# Reshaping a minibinder against an archaeal histone

A single tyrosine stands out in this site on an archaeal histone, among aliphatic side chains and positively charged residues. Histones package DNA. The binder is a helical miniprotein of 90 residues.

Target sequence: MGELPIAPMSRIMKSAGAKRVSKDAQIYLAQHLEEYAQKIAQEAVKMSRHAGRNTVKASDIRLAIK

Starting binder: SNDDDSPEGLAKVFLRITAAVVTSQTQDSPDDRADALIEAMELEFAEMTPRQARIAVGVLEDFIDGLFPKANQRRLKRAARELAREVLAR

Every structure here is computed, and every verdict on binding is predicted rather than measured. Each mutant is built from and compared with the working design, the best binder so far. All changes are in the binder, and histone residues are marked as the target's.

## 1. E47D and F63V

Glu47 forms a salt bridge with target Arg62, and Phe63 rests on target Leu4, Pro5, Pro8 and Met9. Are E47D and F63V a help, a hindrance, or neither for predicted binding?

A hindrance, so the starting design stays. The mutant cannot be placed reliably on the target. Valine probably underfills the ring's space, and aspartate may fall short of the arginine.

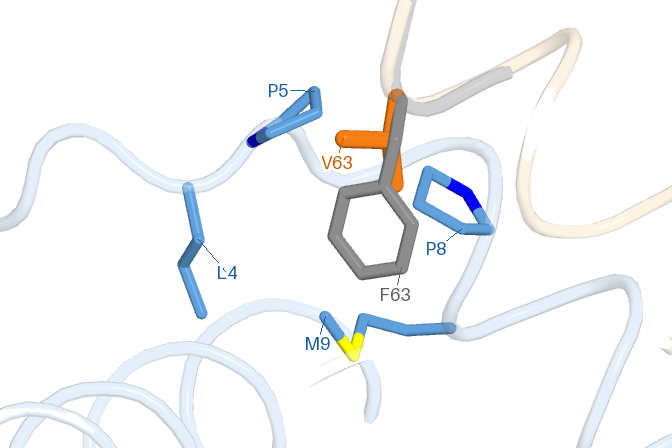
F63V is laid onto the earlier pose, with the old side chain gray, the new one orange, and target Leu4, Pro5, Pro8 and Met9 blue. Only one of the repeated predictions is pictured each time, with dashes for its possible hydrogen bonds; the discussion ignores those that don't recur across predictions.

## 2. L15E and A36L

Leu15 lies against target Tyr36, while the binder's Ala36 has no steady partner. Do L15E and A36L leave the target bound more firmly in the prediction?

Yes, far more firmly, and this becomes the working design. Glu15 keeps the tyrosine contact, and Leu36 reaches target Val56, Lys57 and Ile61. Thr18, Thr23 and Gln27 gain target Leu33, Ala41 and Val56 respectively, while Phe14 leaves target Leu33 and Thr23 leaves target Val56. Leucine plausibly covers a nonpolar patch that alanine cannot reach, though neither change is tested alone.

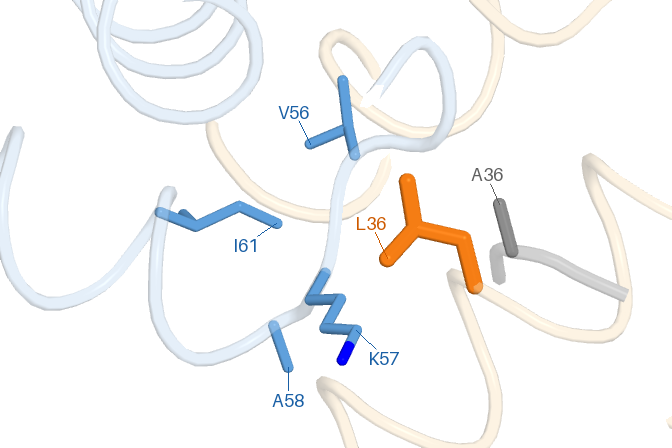
A36L is shown with target Val56, Lys57, Ala58 and Ile61.

## 3. A19I and L43F

Ala19 touches target Ile40, and Leu43 touches target Ala58 and Arg62. Can A19I and L43F be regarded as beneficial for modelled binding?

No, they are inconsequential and are not kept. Ile19 adds target Tyr36, Ala37 and Ile65. Phe43 keeps leucine's neighbours, but target Arg62 loses the backbone hydrogen bond with this position and its salt bridges with Glu44 and Glu47. Gains and losses may cancel.

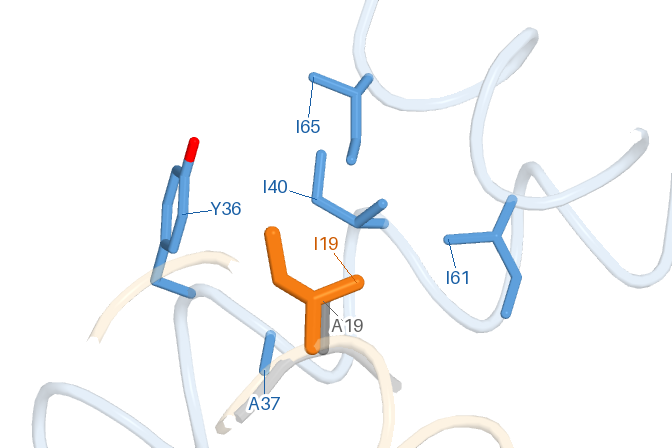
A19I appears among target Tyr36, Ala37, Ile40 and Ile65.

## 4. V22F and E39L

Val22 sits on target Ala37 and Gln38, and Glu39 hydrogen-bonds to the backbone of target Ala58. What is the verdict on V22F with E39L?

A large hindrance to predicted binding, with no dependable pose. The ring may be too bulky against the target's helix, and leucine's side chain cannot make glutamate's hydrogen bond.

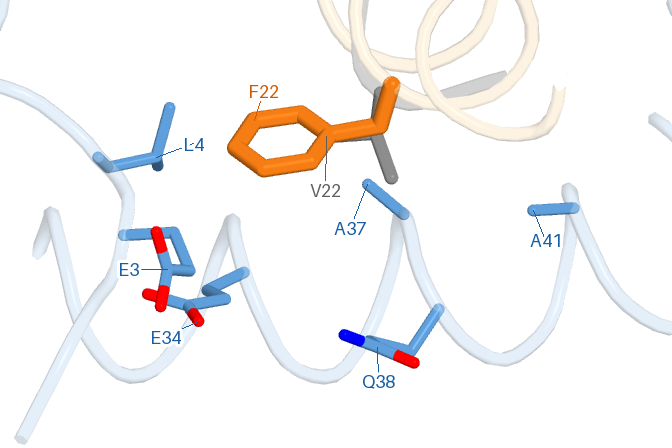
V22F is drawn with target Leu4, Glu34, Ala37 and Gln38.

## 5. A19I and V22I

Ala19 meets target Ile40, while Val22, a helical turn away, meets target Ala37 and Gln38. Is the target expected to be held more firmly with A19I and V22I?

No, less firmly. Ile19 again spreads its contacts, Ile22 adds target Leu4 and Glu34, and Glu15 hydrogen-bonds to target Tyr36. These gains do not explain the decline, although enlarging neighbouring side chains could cause crowding.

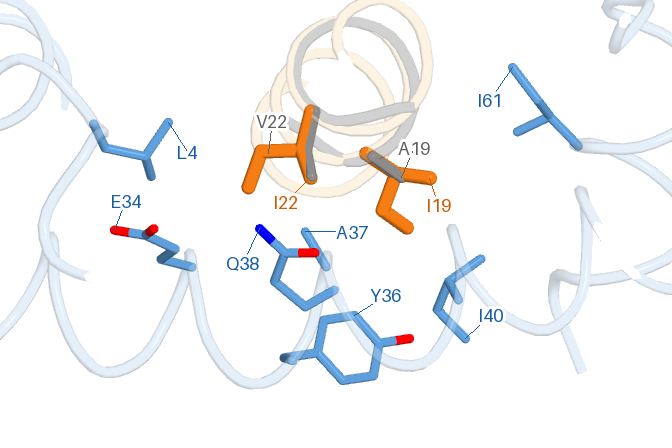
V22I and A19I are shown with target Leu4, Tyr36, Ala37, Gln38 and Ile40.

## 6. F14W and V59S

Phe14 touches target Ile12, and Val59 lies against target Arg11 and Ile12. Are F14W and V59S beneficial for predicted engagement?

No, they are highly detrimental. Trp14 still meets target Ile12, but Ser59 only grazes target Pro8, Arg11 and Ile12. Small, polar serine probably covers this nonpolar spot poorly, though tryptophan's bulk may also cost something.

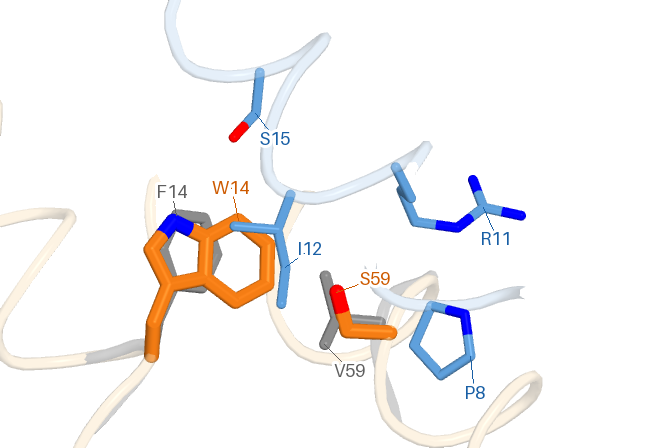
V59S and F14W appear beside target Pro8, Arg11, Ile12 and Ser15.

## 7. E15L and L36K

Glu15 leans on target Tyr36, and Leu36 covers target Val56, Lys57 and Ile61. Do E15L and L36K help, hinder, or do neither?

They greatly hinder predicted binding, and no trustworthy complex emerges. Leu15 merely restores the starting residue, so suspicion falls on Lys36, which would bring a positive charge to a nonpolar patch beside target Lys57.

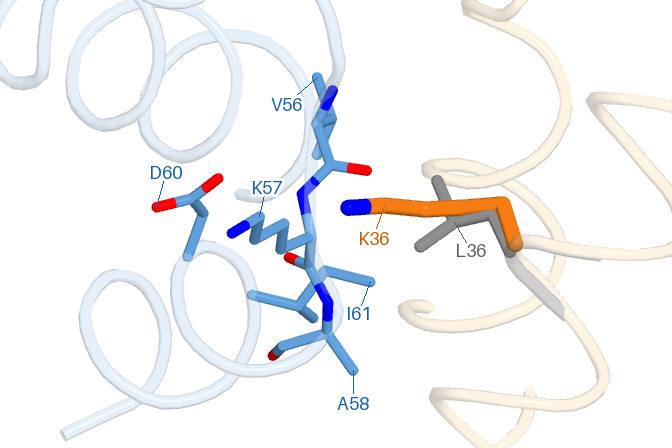
L36K is laid onto the earlier pose beside target Val56, Lys57, Asp60 and Ile61.

## 8. A19N and A20Y

Ala19 contacts target Ile40, and Ala20 just brushes target Ile61. Do A19N and A20Y give a firmer modelled hold?

No, a far weaker one, and the binder's placement is uncertain. Asparagine may bury a polar group without a partner, and tyrosine may not fit where a methyl group sits.

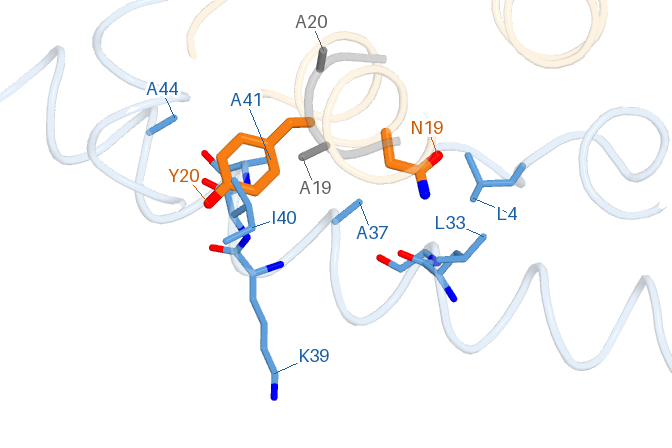
A19N and A20Y are laid onto the earlier pose near target Ala37, Ile40, Ala41 and Ala44.

## 9. E15V and F63V

Glu15 touches target Tyr36, and Phe63 nestles among target Leu4, Pro5, Pro8 and Met9. Can E15V and F63V be considered beneficial?

No, they are very detrimental to predicted binding, leaving no reliable contacts to read. Both mutants containing F63V fare poorly, which suggests that the broad ring suits this proline-containing surface, though each carries another change.

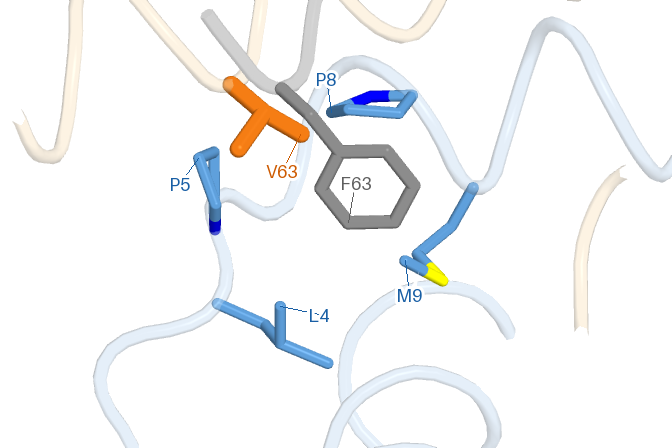
F63V is shown with target Leu4, Pro5, Pro8 and Met9.

## 10. E15L and E44I

Glu15 rests on target Tyr36, and Glu44 forms a salt bridge with target Arg62. Are E15L and E44I a help or a hindrance for computed binding?

Neither, really, so the working design stands. Leu15 keeps the tyrosine contact, while Ile44 has no lasting partner. That salt bridge looks dispensable, and the tolerance for Leu15 points to A36L as the likelier source of mutant 2's gain.

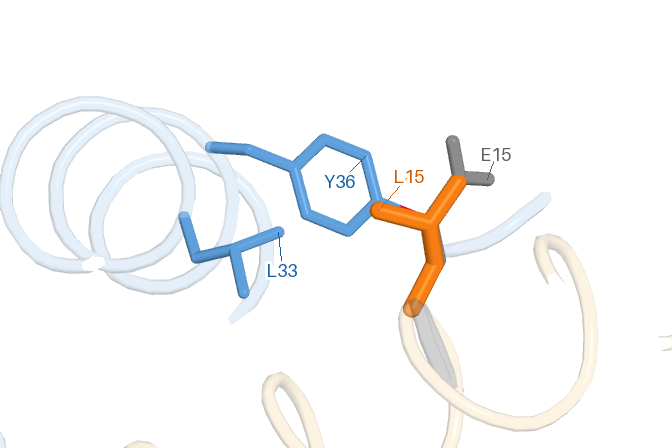
E15L appears beside target Leu33 and Tyr36.

## 11. E15L and E44L

Again Glu15 starts on target Tyr36 and Glu44 on target Arg62. Do E15L and E44L leave the target bound more firmly in the model?

No, about as firmly, and they are set aside. Leu15 holds the tyrosine, Leu44 makes no steady contact, and Ile55 leaves target Ser15. Leucine and glutamate's carbon stem probably serve similarly against the ring.

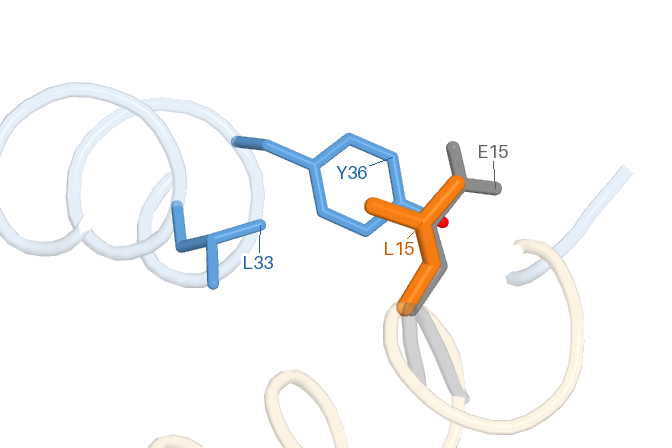
E15L is drawn with target Leu33 and Tyr36.

## 12. R16A and E47G

Arg16 touches target Ile65 and sits near the like charge of target Arg62, with which Glu47 pairs. Do R16A and E47G benefit predicted engagement?

No, they make little difference and are dropped. Ala16 only skims target Ile65, and Gly47 loses the salt bridge. Relief of repulsion may offset the lost attraction, or both may matter little.

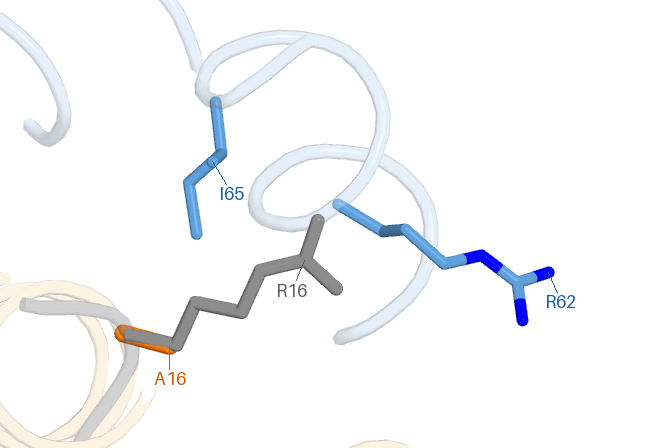
R16A is shown with target Arg62 and Ile65.

## 13. F14L and E39K

Phe14 contacts target Ile12, and Glu39 accepts a hydrogen bond from the backbone of target Ala58. What is the verdict on F14L with E39K?

A hindrance to predicted binding. Leu14 retains target Ile12, but Lys39 loses the hydrogen bond and hardly reaches target Ala58. Lysine seems the likelier cause, since its charged amine cannot accept that bond and may repel target Lys57.

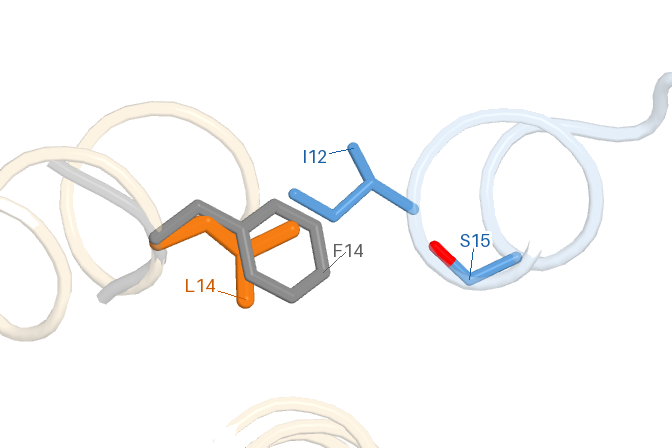
F14L appears beside target Ile12 and Ser15.

## 14. L36R and R51S

Leu36 lies across target Val56, Lys57 and Ile61, while Arg51 lightly touches target Ser15. Is a firmer hold expected from L36R and R51S?

No, a much weaker one, without a credible bound arrangement. Like mutant 7, this suggests that the patch disfavors a positive side chain, although R51S may contribute.

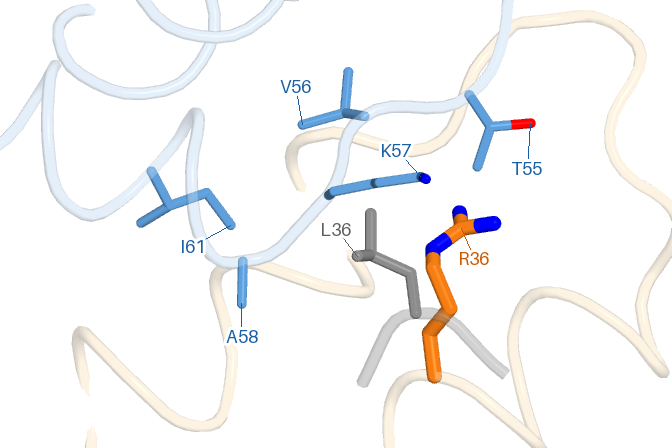
L36R is drawn with target Val56, Lys57, Ala58 and Ile61.

## 15. T23I and L36W

Thr23 meets target Ala41 and Ile61, and Leu36 meets target Val56, Lys57 and Ile61. Can T23I and L36W be regarded as beneficial for modelled binding?

No, they are strongly detrimental. Ile23 keeps the same partners, while Trp36 touches target Ala58 and Ile61 and hydrogen-bonds to the backbone of target Val56. However, Val22, Thr26 and Gln27 lose target Gln38, Val45 and Val56 respectively. The added bulk may lever the end of the binder's first helix away.

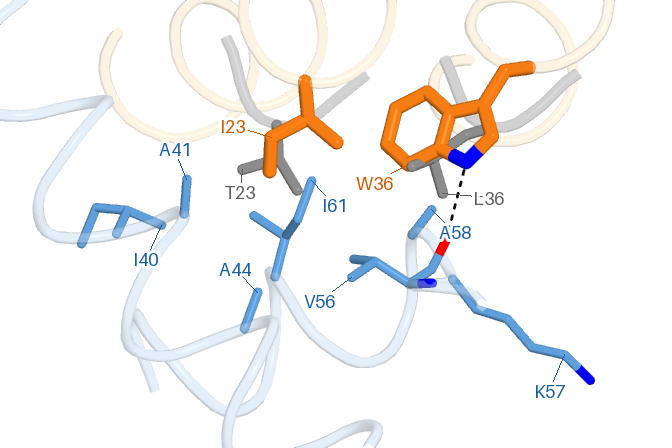
L36W and T23I are shown with target Ala41, Val56, Ala58 and Ile61.

## 16. T18W and E39I

Thr18 rests on target Leu33, and Glu39 hydrogen-bonds to the backbone of target Ala58. Do T18W and E39I help or hinder predicted binding, or neither?

They hinder it severely, and the pose is unresolved. Tryptophan may overfill threonine's space, while isoleucine gives up the hydrogen bond.

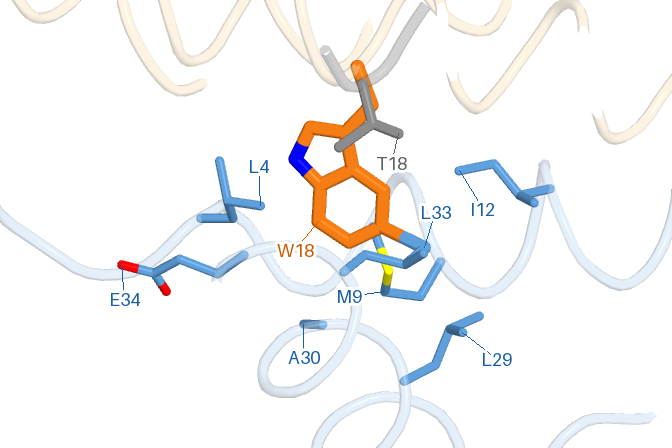
T18W appears among target Met9, Ile12, Leu29 and Leu33.

## 17. E39I and E47K

Glu39 engages the backbone of target Ala58, and Glu47 pairs with target Arg62. Do E39I and E47K make computed binding firmer?

No, far less firm, with no convincing pose. Mutant 12 tolerates losing Glu47, so the likelier costs are the missing Glu39 hydrogen bond, repulsion between Lys47 and target Arg62, or both.

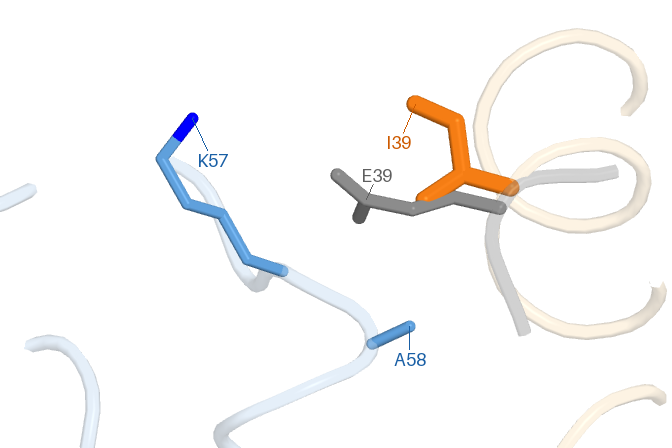
E39I is shown beside target Lys57 and Ala58.

## 18. V13L and F14A

Val13 has no regular contact with the target, and Phe14 touches target Ile12. Are V13L and F14A beneficial for predicted engagement?

Yes, they are beneficial, and both join the working design. Leu13 still lacks a steady partner, while Ala14 touches target Ile12 and Leu33. Leu10 now reaches target Ser15 and Ala16, and Arg51 hydrogen-bonds to the backbone of target Ser15. Removing the ring may let the helices settle closer, though leucine could also help by stabilizing the binder's helix.

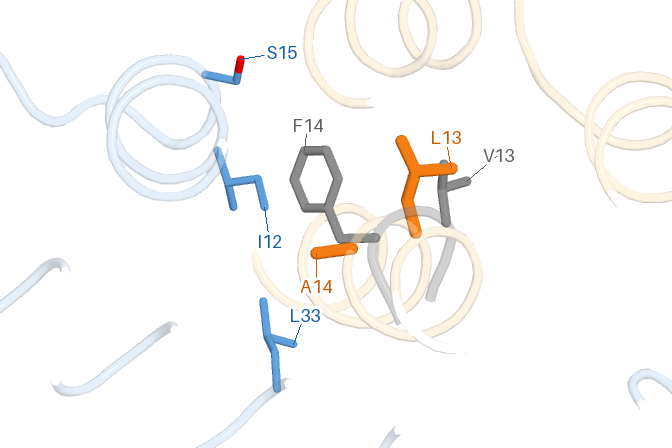
F14A and V13L are drawn with target Ile12, Ser15 and Leu33.

## What this histone wants from a binder

Mutant 18 is the best design overall. It carries V13L, F14A, L15E and A36L, has a confidently modelled interface, and is predicted to bind far better than the start.

Final binder: SNDDDSPEGLAKLAERITAAVVTSQTQDSPDDRADLLIEAMELEFAEMTPRQARIAVGVLEDFIDGLFPKANQRRLKRAARELAREVLAR

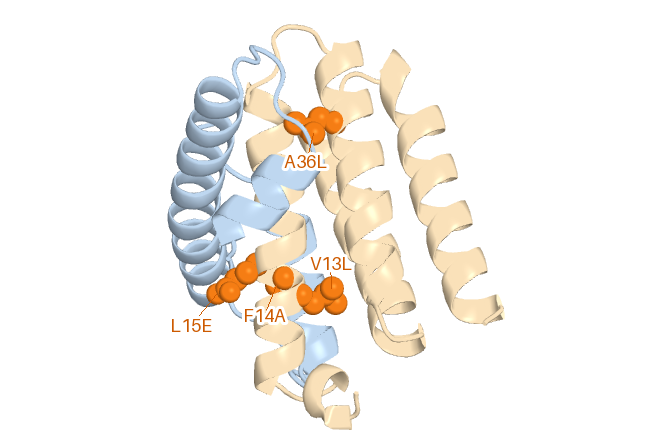
The final complex shows the target in pale blue and the binder in pale orange, with side chains that differ from the start as orange spheres.

Because changes come in pairs, preferences at single positions are inferences. The predictions favor nonpolar side chains sized to their space: leucine at binder position 36 over target Val56, Lys57 and Ile61, phenylalanine at 63 against target Pro5 and Pro8, and valine at 59 on target Arg11 and Ile12. Along the binder's first helix they favor compact residues, namely Ala14 (alongside Leu13), Thr18, Ala19, Ala20, Val22 and Thr23, although Ile19 is tolerated in one pairing.

Among polar contacts, they favor keeping Glu39 on the backbone of target Ala58, since every mutant replacing it fares worse. The salt bridges to target Arg62 appear more negotiable, and binder position 15 accepts glutamate or leucine against target Tyr36.

The predictions argue against positive charge or a large ring at binder position 36, bulky aromatics at 14, 18, 20 and 22, polar replacements at 19 and 59, and shrinking Phe63. Extra contacts alone do not assure better predicted binding, and a smaller side chain may let its neighbours fit more closely.